The target is an HMA domain-containing protein from Bacillota.

Target sequence: MADLVATSLKVYGMRDAAAAQRAYDALRQIDGVQQISMNVTLRRINVTHTPRRGITQELVAALRSLGFYAQQKG

Starting antibody Fv, numbered sequentially along each chain: VH: QVQLVQSGSELKKPGASVRISCKASGYTFTNYNMNWVRQAPGQGLEWMGWILLAFREPTYAQAFTGRFVFSLDTSVNTAYLQINSLEAGDTAVYYCARDGSRGYLAMDYWGQGTLVTVSS VL: QSALTQPPSASGSPGQSVTISCTGTSSDVGFLNLVSWYQQHPGSAPKLIIYEASKRPSGVPDRFSGSKSGNTASLTVSGLQAEDEADYYCSSYTSSGTYVFGGGTKLTVL

Predicted structure:
Amino acid sequence: MADLVATSLKVYGMRDAAAAQRAYDALRQIDGVQQISMNVTLRRINVTHTPRRGITQELVAALRSLGFYAQQKG
Amino acid sequence: QVQLVQSGSELKKPGASVRISCKASGYTFTNYNMNWVRQAPGQGLEWMGWILLAFREPTYAQAFTGRFVFSLDTSVNTAYLQINSLEAGDTAVYYCARDGSRGYLAMDYWGQGTLVTVSS
Amino acid sequence: QSALTQPPSASGSPGQSVTISCTGTSSDVGFLNLVSWYQQHPGSAPKLIIYEASKRPSGVPDRFSGSKSGNTASLTVSGLQAEDEADYYCSSYTSSGTYVFGGGTKLTVL
């Protein structure tokens, strides 16, 4: 039974609903992602995912490829 | 096969406390978030907040930031709602409901509800 | 608080269609495609019937359909049957990382 782990991301540039939707859609397609929650006001995206090596780098890279400034937090 | 079984109804006096349990089965408890929803008699559904099980972090709706406490015991796959300093207006059915699978934010399975009655 | 506006009641005859609206703001219904609909029969817990504005969970008949345009979501129940008589609630994820519910609609099958 594999436990999921959590990654919190600080994300800048989600200025409207269309941008937030693009971010959501891109992250949910990454293999191993189970759950995404977003708080645009706090500039946070929380991702629950498998402990697959490199997945946090993939999450950040996906957001950066869309033009957001993203970094792992905590 | 997913089940959320809640503790039984409670009759309390104003000022007392109550703790409602929600025991999960049929899925990996720590992989899903748990919501709490209130429904006063004859009224609609009211989201109280959730606890992110992977983060063990509660979020409360603004109306529920004082007397309401969410907690977990992962050793028995159980979520708890504690209501302190009960008031007559707390009379309601309280539901636990988990988030949906695989990136969908929707409450896909619900407990049967726990009636809490607060009367003097 | 009921942040989302639904009509308090709706009705139709067996075999007809009924549409229930759910109006919010750009911070909730208009934020993401994360609108859900719940059916609640008297004395029972709510049941999820639509998620992501238009998708049905397994086991929900295709006569239940959902759509969203701007800040308004809609639930359509076609081919009405007596068992569809229930309360219906919309729900939306918000830009502040919370959920909100509509006030509910009592659907009567005439």

All structures and binding effects described here are computed predictions, not measurements.

## Mutant 1

Heavy-chain T28N changes a residue that grazes target M1, and light-chain L34P replaces a leucine resting on target Y24. The mutant is predicted to bind less strongly than the starting design, which remains the running best. No reliable pose emerges. Proline may distort the loop and cover the tyrosine poorly, though the mutations are not tested separately.

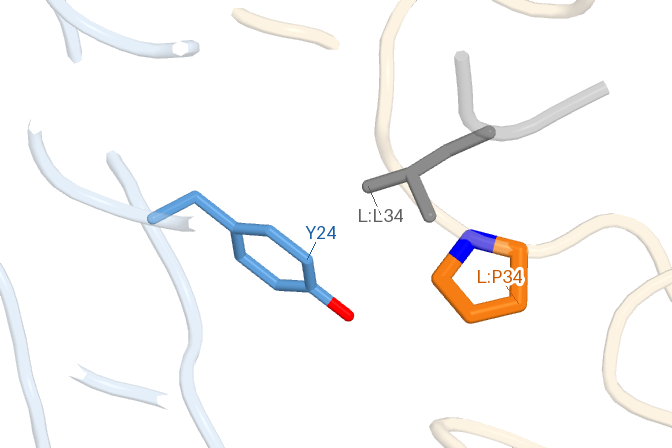
Light-chain L34P beside target Y24, with the old side chain gray, the new one orange and target residues blue. Only one of the repeated predictions is pictured each time, with dashes for its possible hydrogen bonds; a bond that most other predictions lack is treated as absent in the text.

## Mutant 2

Heavy-chain T28Y and light-chain G30L alter residues that brush target M1 and A17, respectively. Light-chain Y93I replaces a tyrosine that lies against target S37 and hydrogen-bonds to the M38 backbone. Predicted binding deteriorates, and the mutant is dropped. Its pose is uncertain, but isoleucine cannot supply the tyrosine's hydrogen bond, which may contribute.

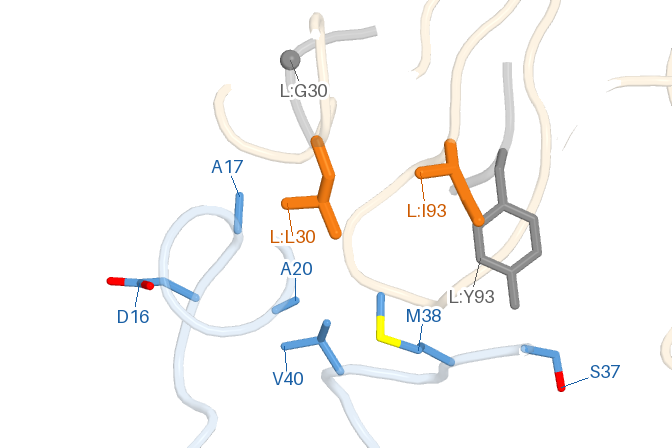
Light-chain G30L and Y93I with target A17, S37 and M38.

## Mutant 3

Light-chain S95F and S96N change neighbors in CDR-L3. S95 touches target V40 and pairs with its backbone, while the S96 backbone bonds to target N39. The predicted result is a gain in binding, making this the running best. Both new residues keep those contacts, and N96 adds a hydrogen bond to target T41. The longer polar side chain may help, as may phenylalanine against the hydrophobic valine.

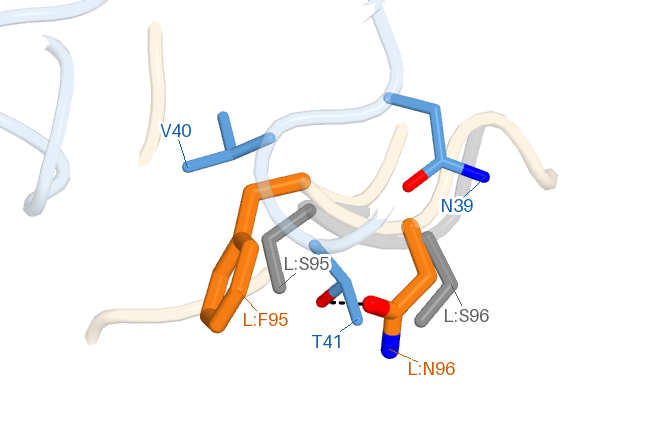
Light-chain S95F and S96N with target N39, V40 and T41.

## Mutant 4

Light-chain L32N replaces a leucine that contacts target Q21, Y24 and M38 and bonds to Q21 through its backbone. Light-chain N96S reverts the residue bonded to target N39 and T41. The model suggests that affinity falls far below the running best, which stands. No dependable pose is found. Losing both a hydrophobic side chain and the reach to T41 could explain the drop.

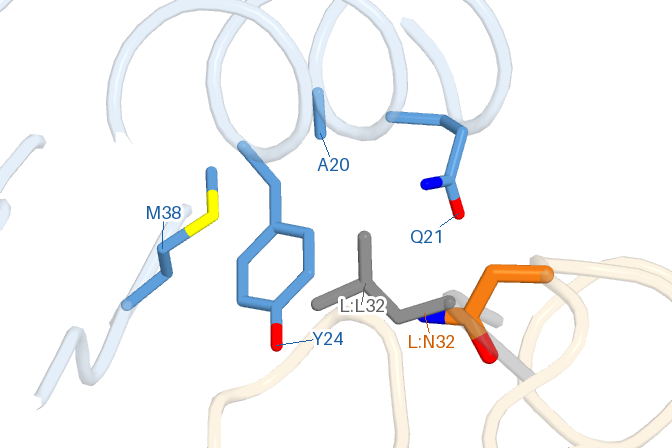
Light-chain L32N with target Q21, Y24 and M38.

## Mutant 5

Three heavy-chain mutations come together: L52Q, R102G and L105F. L52 skims target S37 and N46, R102 lies against target Q34 and bonds to the V33 backbone, and L105 rests on target Q35. The mutant is predicted to bind more strongly and becomes the running best. Q52 hydrogen-bonds to both S37 and N46, F105 spans Q35, I36 and S37, and G102 keeps little contact. The additions plausibly outweigh the lost arginine, with glutamine suiting its polar neighbors.

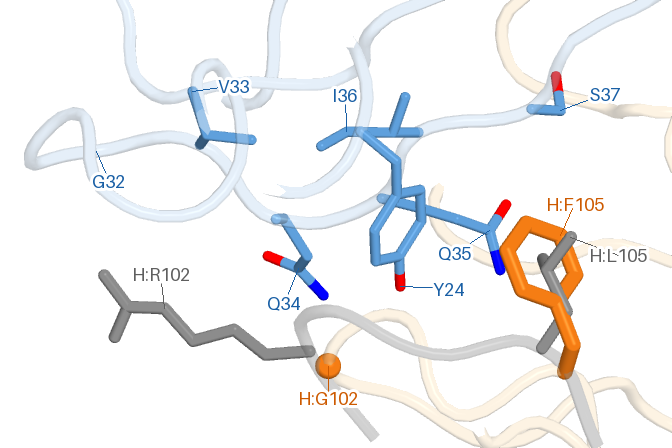
Heavy-chain L105F and R102G with target V33, Q34, Q35, I36 and S37.

## Mutant 6

Heavy-chain F55D replaces a ring covering target A6, T7, S8, N46, V47 and T48. Alongside come heavy-chain G100A, at the fringe of target Q35, and light-chain L32S, on target Q21 and Y24. Computed binding deteriorates sharply, and none of the mutations is kept. The pose is unresolved, but two hydrophobic contact residues have become small and polar, a likely cost.

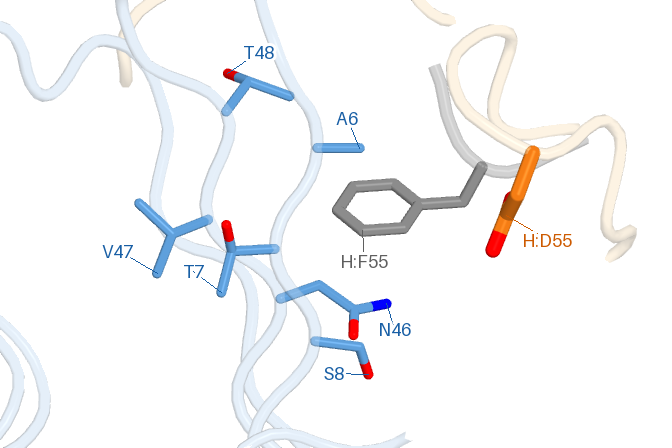
Heavy-chain F55D, laid onto the earlier design's pose, with target A6, T7, S8, N46, V47 and T48.

## Mutant 7

Heavy-chain N33S shortens a residue hydrogen-bonded to target Q35, and heavy-chain F55R replaces the ring lying across the target's strands. The predicted result is a large loss of binding, so the running best stands. S33 hardly reaches Q35, and R55 contacts only target N46. Nearby, heavy-chain E57 loses its salt bridge to target R44, and heavy-chain Q52 its bond to N46. This patch seems to prefer an aromatic face to either charge, although neither charge is tested alone.

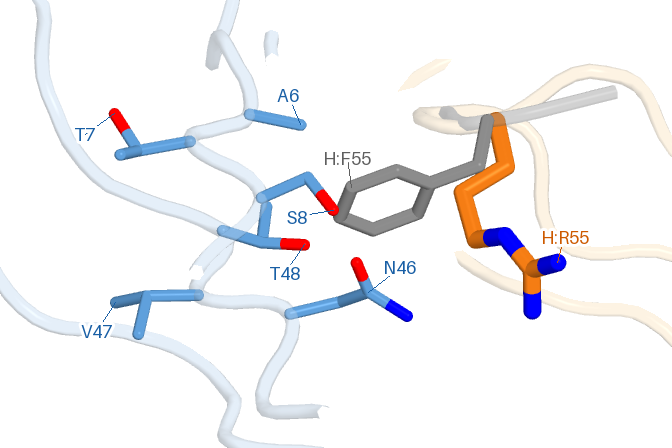
Heavy-chain F55R with target A6, T7, S8, N46, V47 and T48.

## Mutant 8

Heavy-chain P58L alters a residue with no lasting target contact, and heavy-chain D99N neutralizes one at the edge of target Q35. The model suggests higher affinity, and both join the running best. Neither makes a new contact. Elsewhere, light-chain F31 shifts from target Q21 to V40, and heavy-chain N33 loses its bond to Q35. The contacts do not explain the gain.

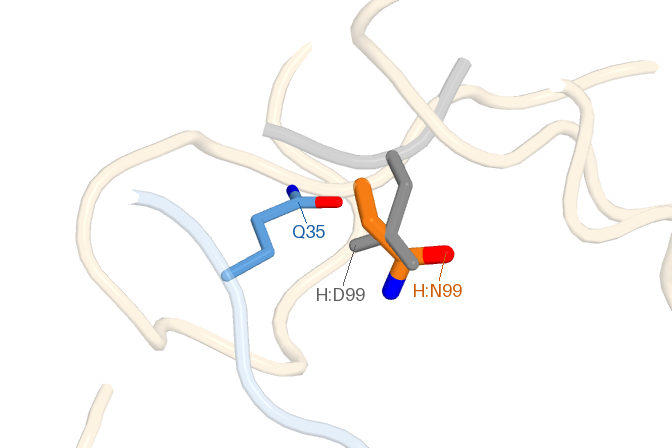
Heavy-chain D99N beside target Q35.

## Mutant 9

Heavy-chain G103T and Y104N change residues that graze target Q34 and Q35, respectively, while light-chain G30R changes one without a stable contact. The mutant is expected to bind about as strongly as the running best, which is retained. T103 hydrogen-bonds to target Y24, R28 and the Q34 backbone, and touches I36. The other two remain peripheral. More contacts bring no net predicted benefit here, perhaps because replacing the glycines or the tyrosine carries a cost.

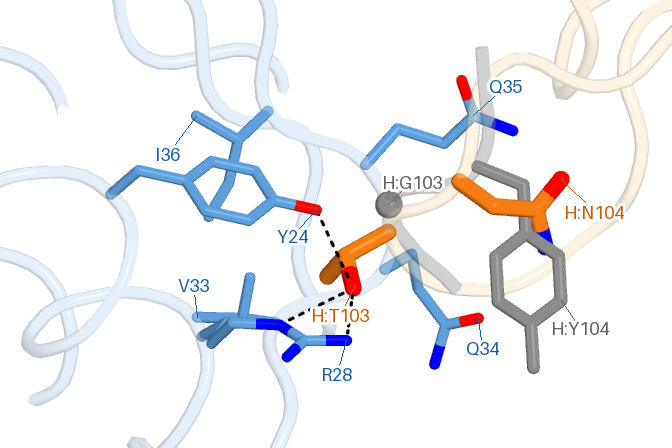
Heavy-chain G103T and Y104N with target Y24, R28, Q34, Q35 and I36.

## Mutant 10

Heavy-chain S101T modifies a residue brushing target Q35, and light-chain L32Y enlarges the one set against target Q21 and Y24. Predicted binding weakens, and both are discarded. T101 stays marginal, while Y32 leaves those helix residues for target M38. Although light-chain L34 gains contact with Y24, the ring appears to fit less well than leucine.

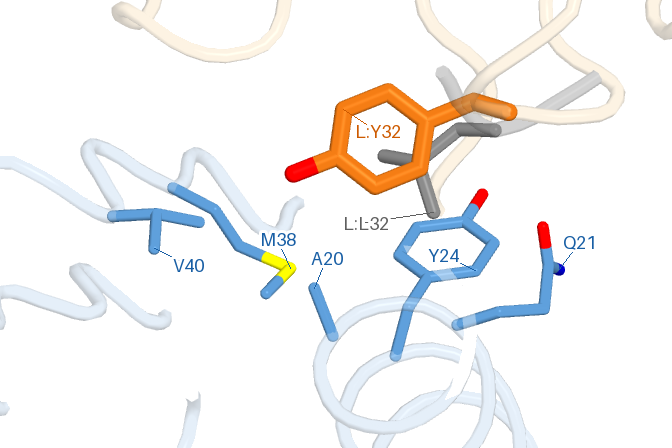
Light-chain L32Y with target Q21, Y24 and M38.

## Mutant 11

Heavy-chain E57G removes a side chain that forms a salt bridge with target R44 and a hydrogen bond with N46. Light-chain G97S alters a residue skimming target M38 and N39. Predicted binding falls far short of the running best, and neither is kept. S97 pairs with the M38 backbone, but G57 makes no lasting contact and heavy-chain Q52 loses its bond to N46. Dismantling this polar network is the likelier cause.

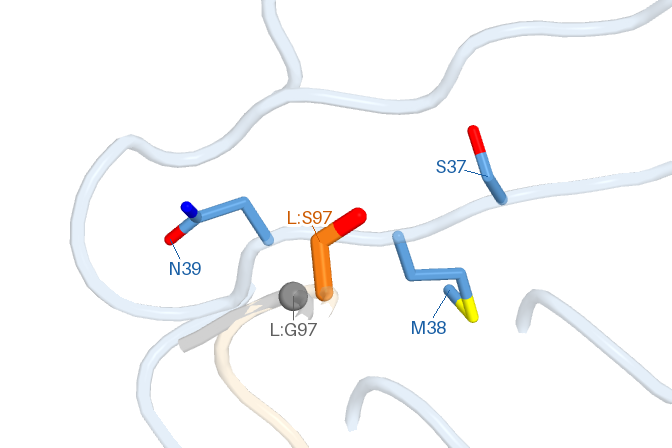
Light-chain G97S with target S37, M38 and N39.

## Mutant 12

Heavy-chain N31I replaces a residue that touches target L4 and bonds to its backbone. Heavy-chain G102Y adds a ring near target Q34, and light-chain E52D shortens the salt-bridge partner of target R28. The model suggests lower affinity, leaving the running best unchanged. I31 only grazes L4, while Y102 and D52 hold no stable contact. Isoleucine lacks a hydrogen-bonding side chain and aspartate is apparently too short, so either could contribute.

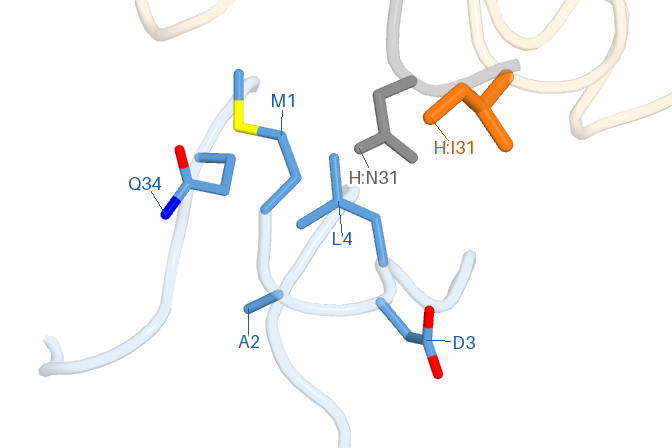
Heavy-chain N31I with target A2, D3 and L4.

## Mutant 13

Heavy-chain G102K and light-chain G97D add charges where glycines brush target Q34 and target M38 and N39, respectively. Light-chain F95T replaces a ring touching target D16 and V40. The mutant is predicted to bind more strongly and becomes the running best. K102 remains peripheral, and T95 touches target A17 while keeping its hold on V40. D97 pairs with the M38 backbone and forms a salt bridge with target R44. Its contacts may help, but no mutation is isolated.

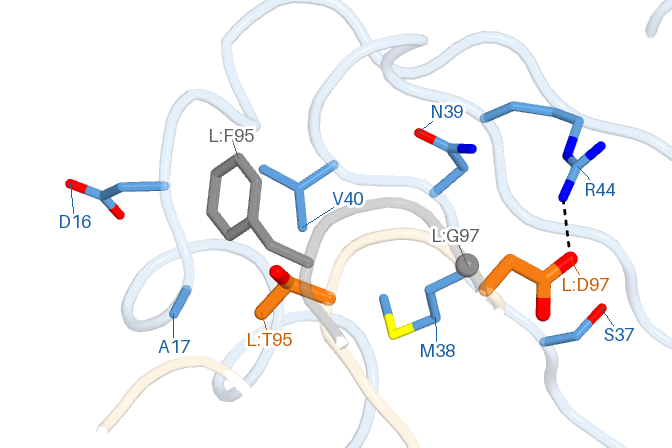
Light-chain F95T and G97D with target D16, A17, M38, N39, V40 and R44.

## Mutant 14

Heavy-chain F105N replaces the ring spanning target Q35, I36 and S37, and light-chain D97N neutralizes the residue paired with target R44. Computed binding improves, and both enter the running best. N105 hydrogen-bonds to target Y24, while N97 gives up the salt bridge but keeps its backbone bond to M38. Heavy-chain N31 gains a bond to the target A2 backbone, and heavy-chain W50 regains target S37. These contacts may compensate, and neither the ring nor that salt bridge seems essential.

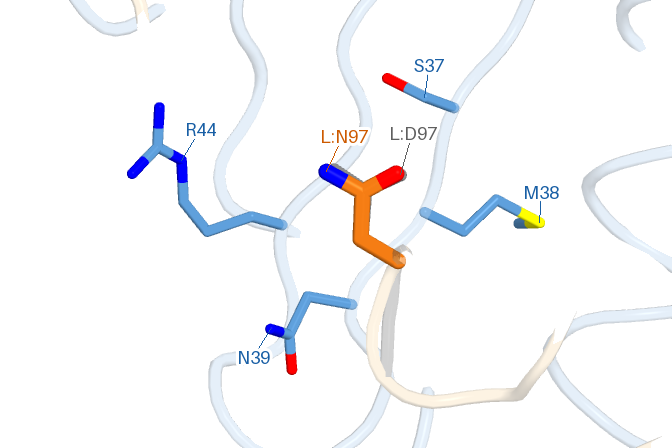
Light-chain D97N with target M38, N39 and R44.

## Mutant 15

Heavy-chain G100N changes a glycine whose backbone bonds to target Q35. Light-chain L32Q replaces the leucine on target Q21 and Y24, and light-chain N96S shortens the partner of target N39 and T41. The predicted result is a large loss of binding, so the running best stands. Q32 preserves the leucine's contacts, but the bonds to Q35 and T41 disappear. Those losses, and a more polar side chain against Y24, may share responsibility.

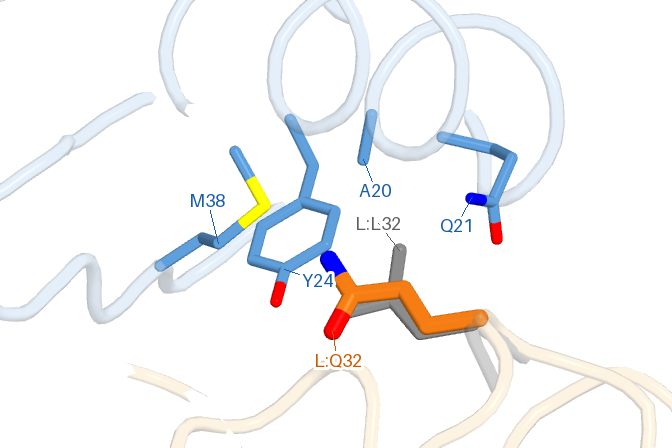
Light-chain L32Q with target Q21, Y24 and M38.

## What the predictions favor

Mutant 14 is the overall best, with predicted binding far stronger than at the start. It carries heavy-chain L52Q, P58L, D99N, R102K and L105N, and light-chain S95T, S96N and G97N.

Final sequence: VH: QVQLVQSGSELKKPGASVRISCKASGYTFTNYNMNWVRQAPGQGLEWMGWIQLAFRELTYAQAFTGRFVFSLDTSVNTAYLQINSLEAGDTAVYYCARNGSKGYNAMDYWGQGTLVTVSS VL: QSALTQPPSASGSPGQSVTISCTGTSSDVGFLNLVSWYQQHPGSAPKLIIYEASKRPSGVPDRFSGSKSGNTASLTVSGLQAEDEADYYCSSYTTNNTYVFGGGTKLTVL

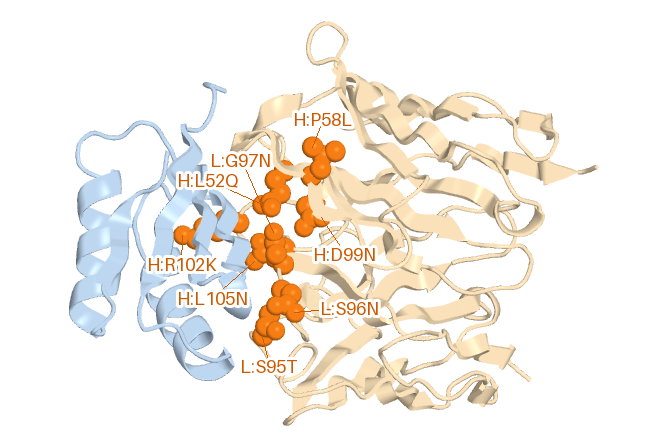
The final complex, with the target pale blue, the binder pale orange and side chains differing from the start as orange spheres.

Across the target's strands, the predictions favor aromatic heavy-chain F55 over A6, T7 and N46 to T48. Polar residues surround it: heavy-chain Q52 bonds to target S37, and acidic heavy-chain E57 engages target R44 and N46. Heavy-chain N31 bonds to the backbone of the target's N-terminus, while heavy-chain N33 and G100 hold target Q35.

On the target's helix, they favor light-chain L32 and L34 against Y24, heavy-chain N105 as its hydrogen-bond partner, and the full reach of light-chain E52 toward R28. Along target M38 to T41, they favor light-chain Y93, backbone pairing from light-chain positions 95 and 97, and N96 reaching T41.

Because mutations always come in groups, individual preferences remain inferences. The predictions argue against a charge at heavy-chain 55, a polar or bulkier replacement for light-chain L32, and shortening the side chains that reach target R28, T41 and R44.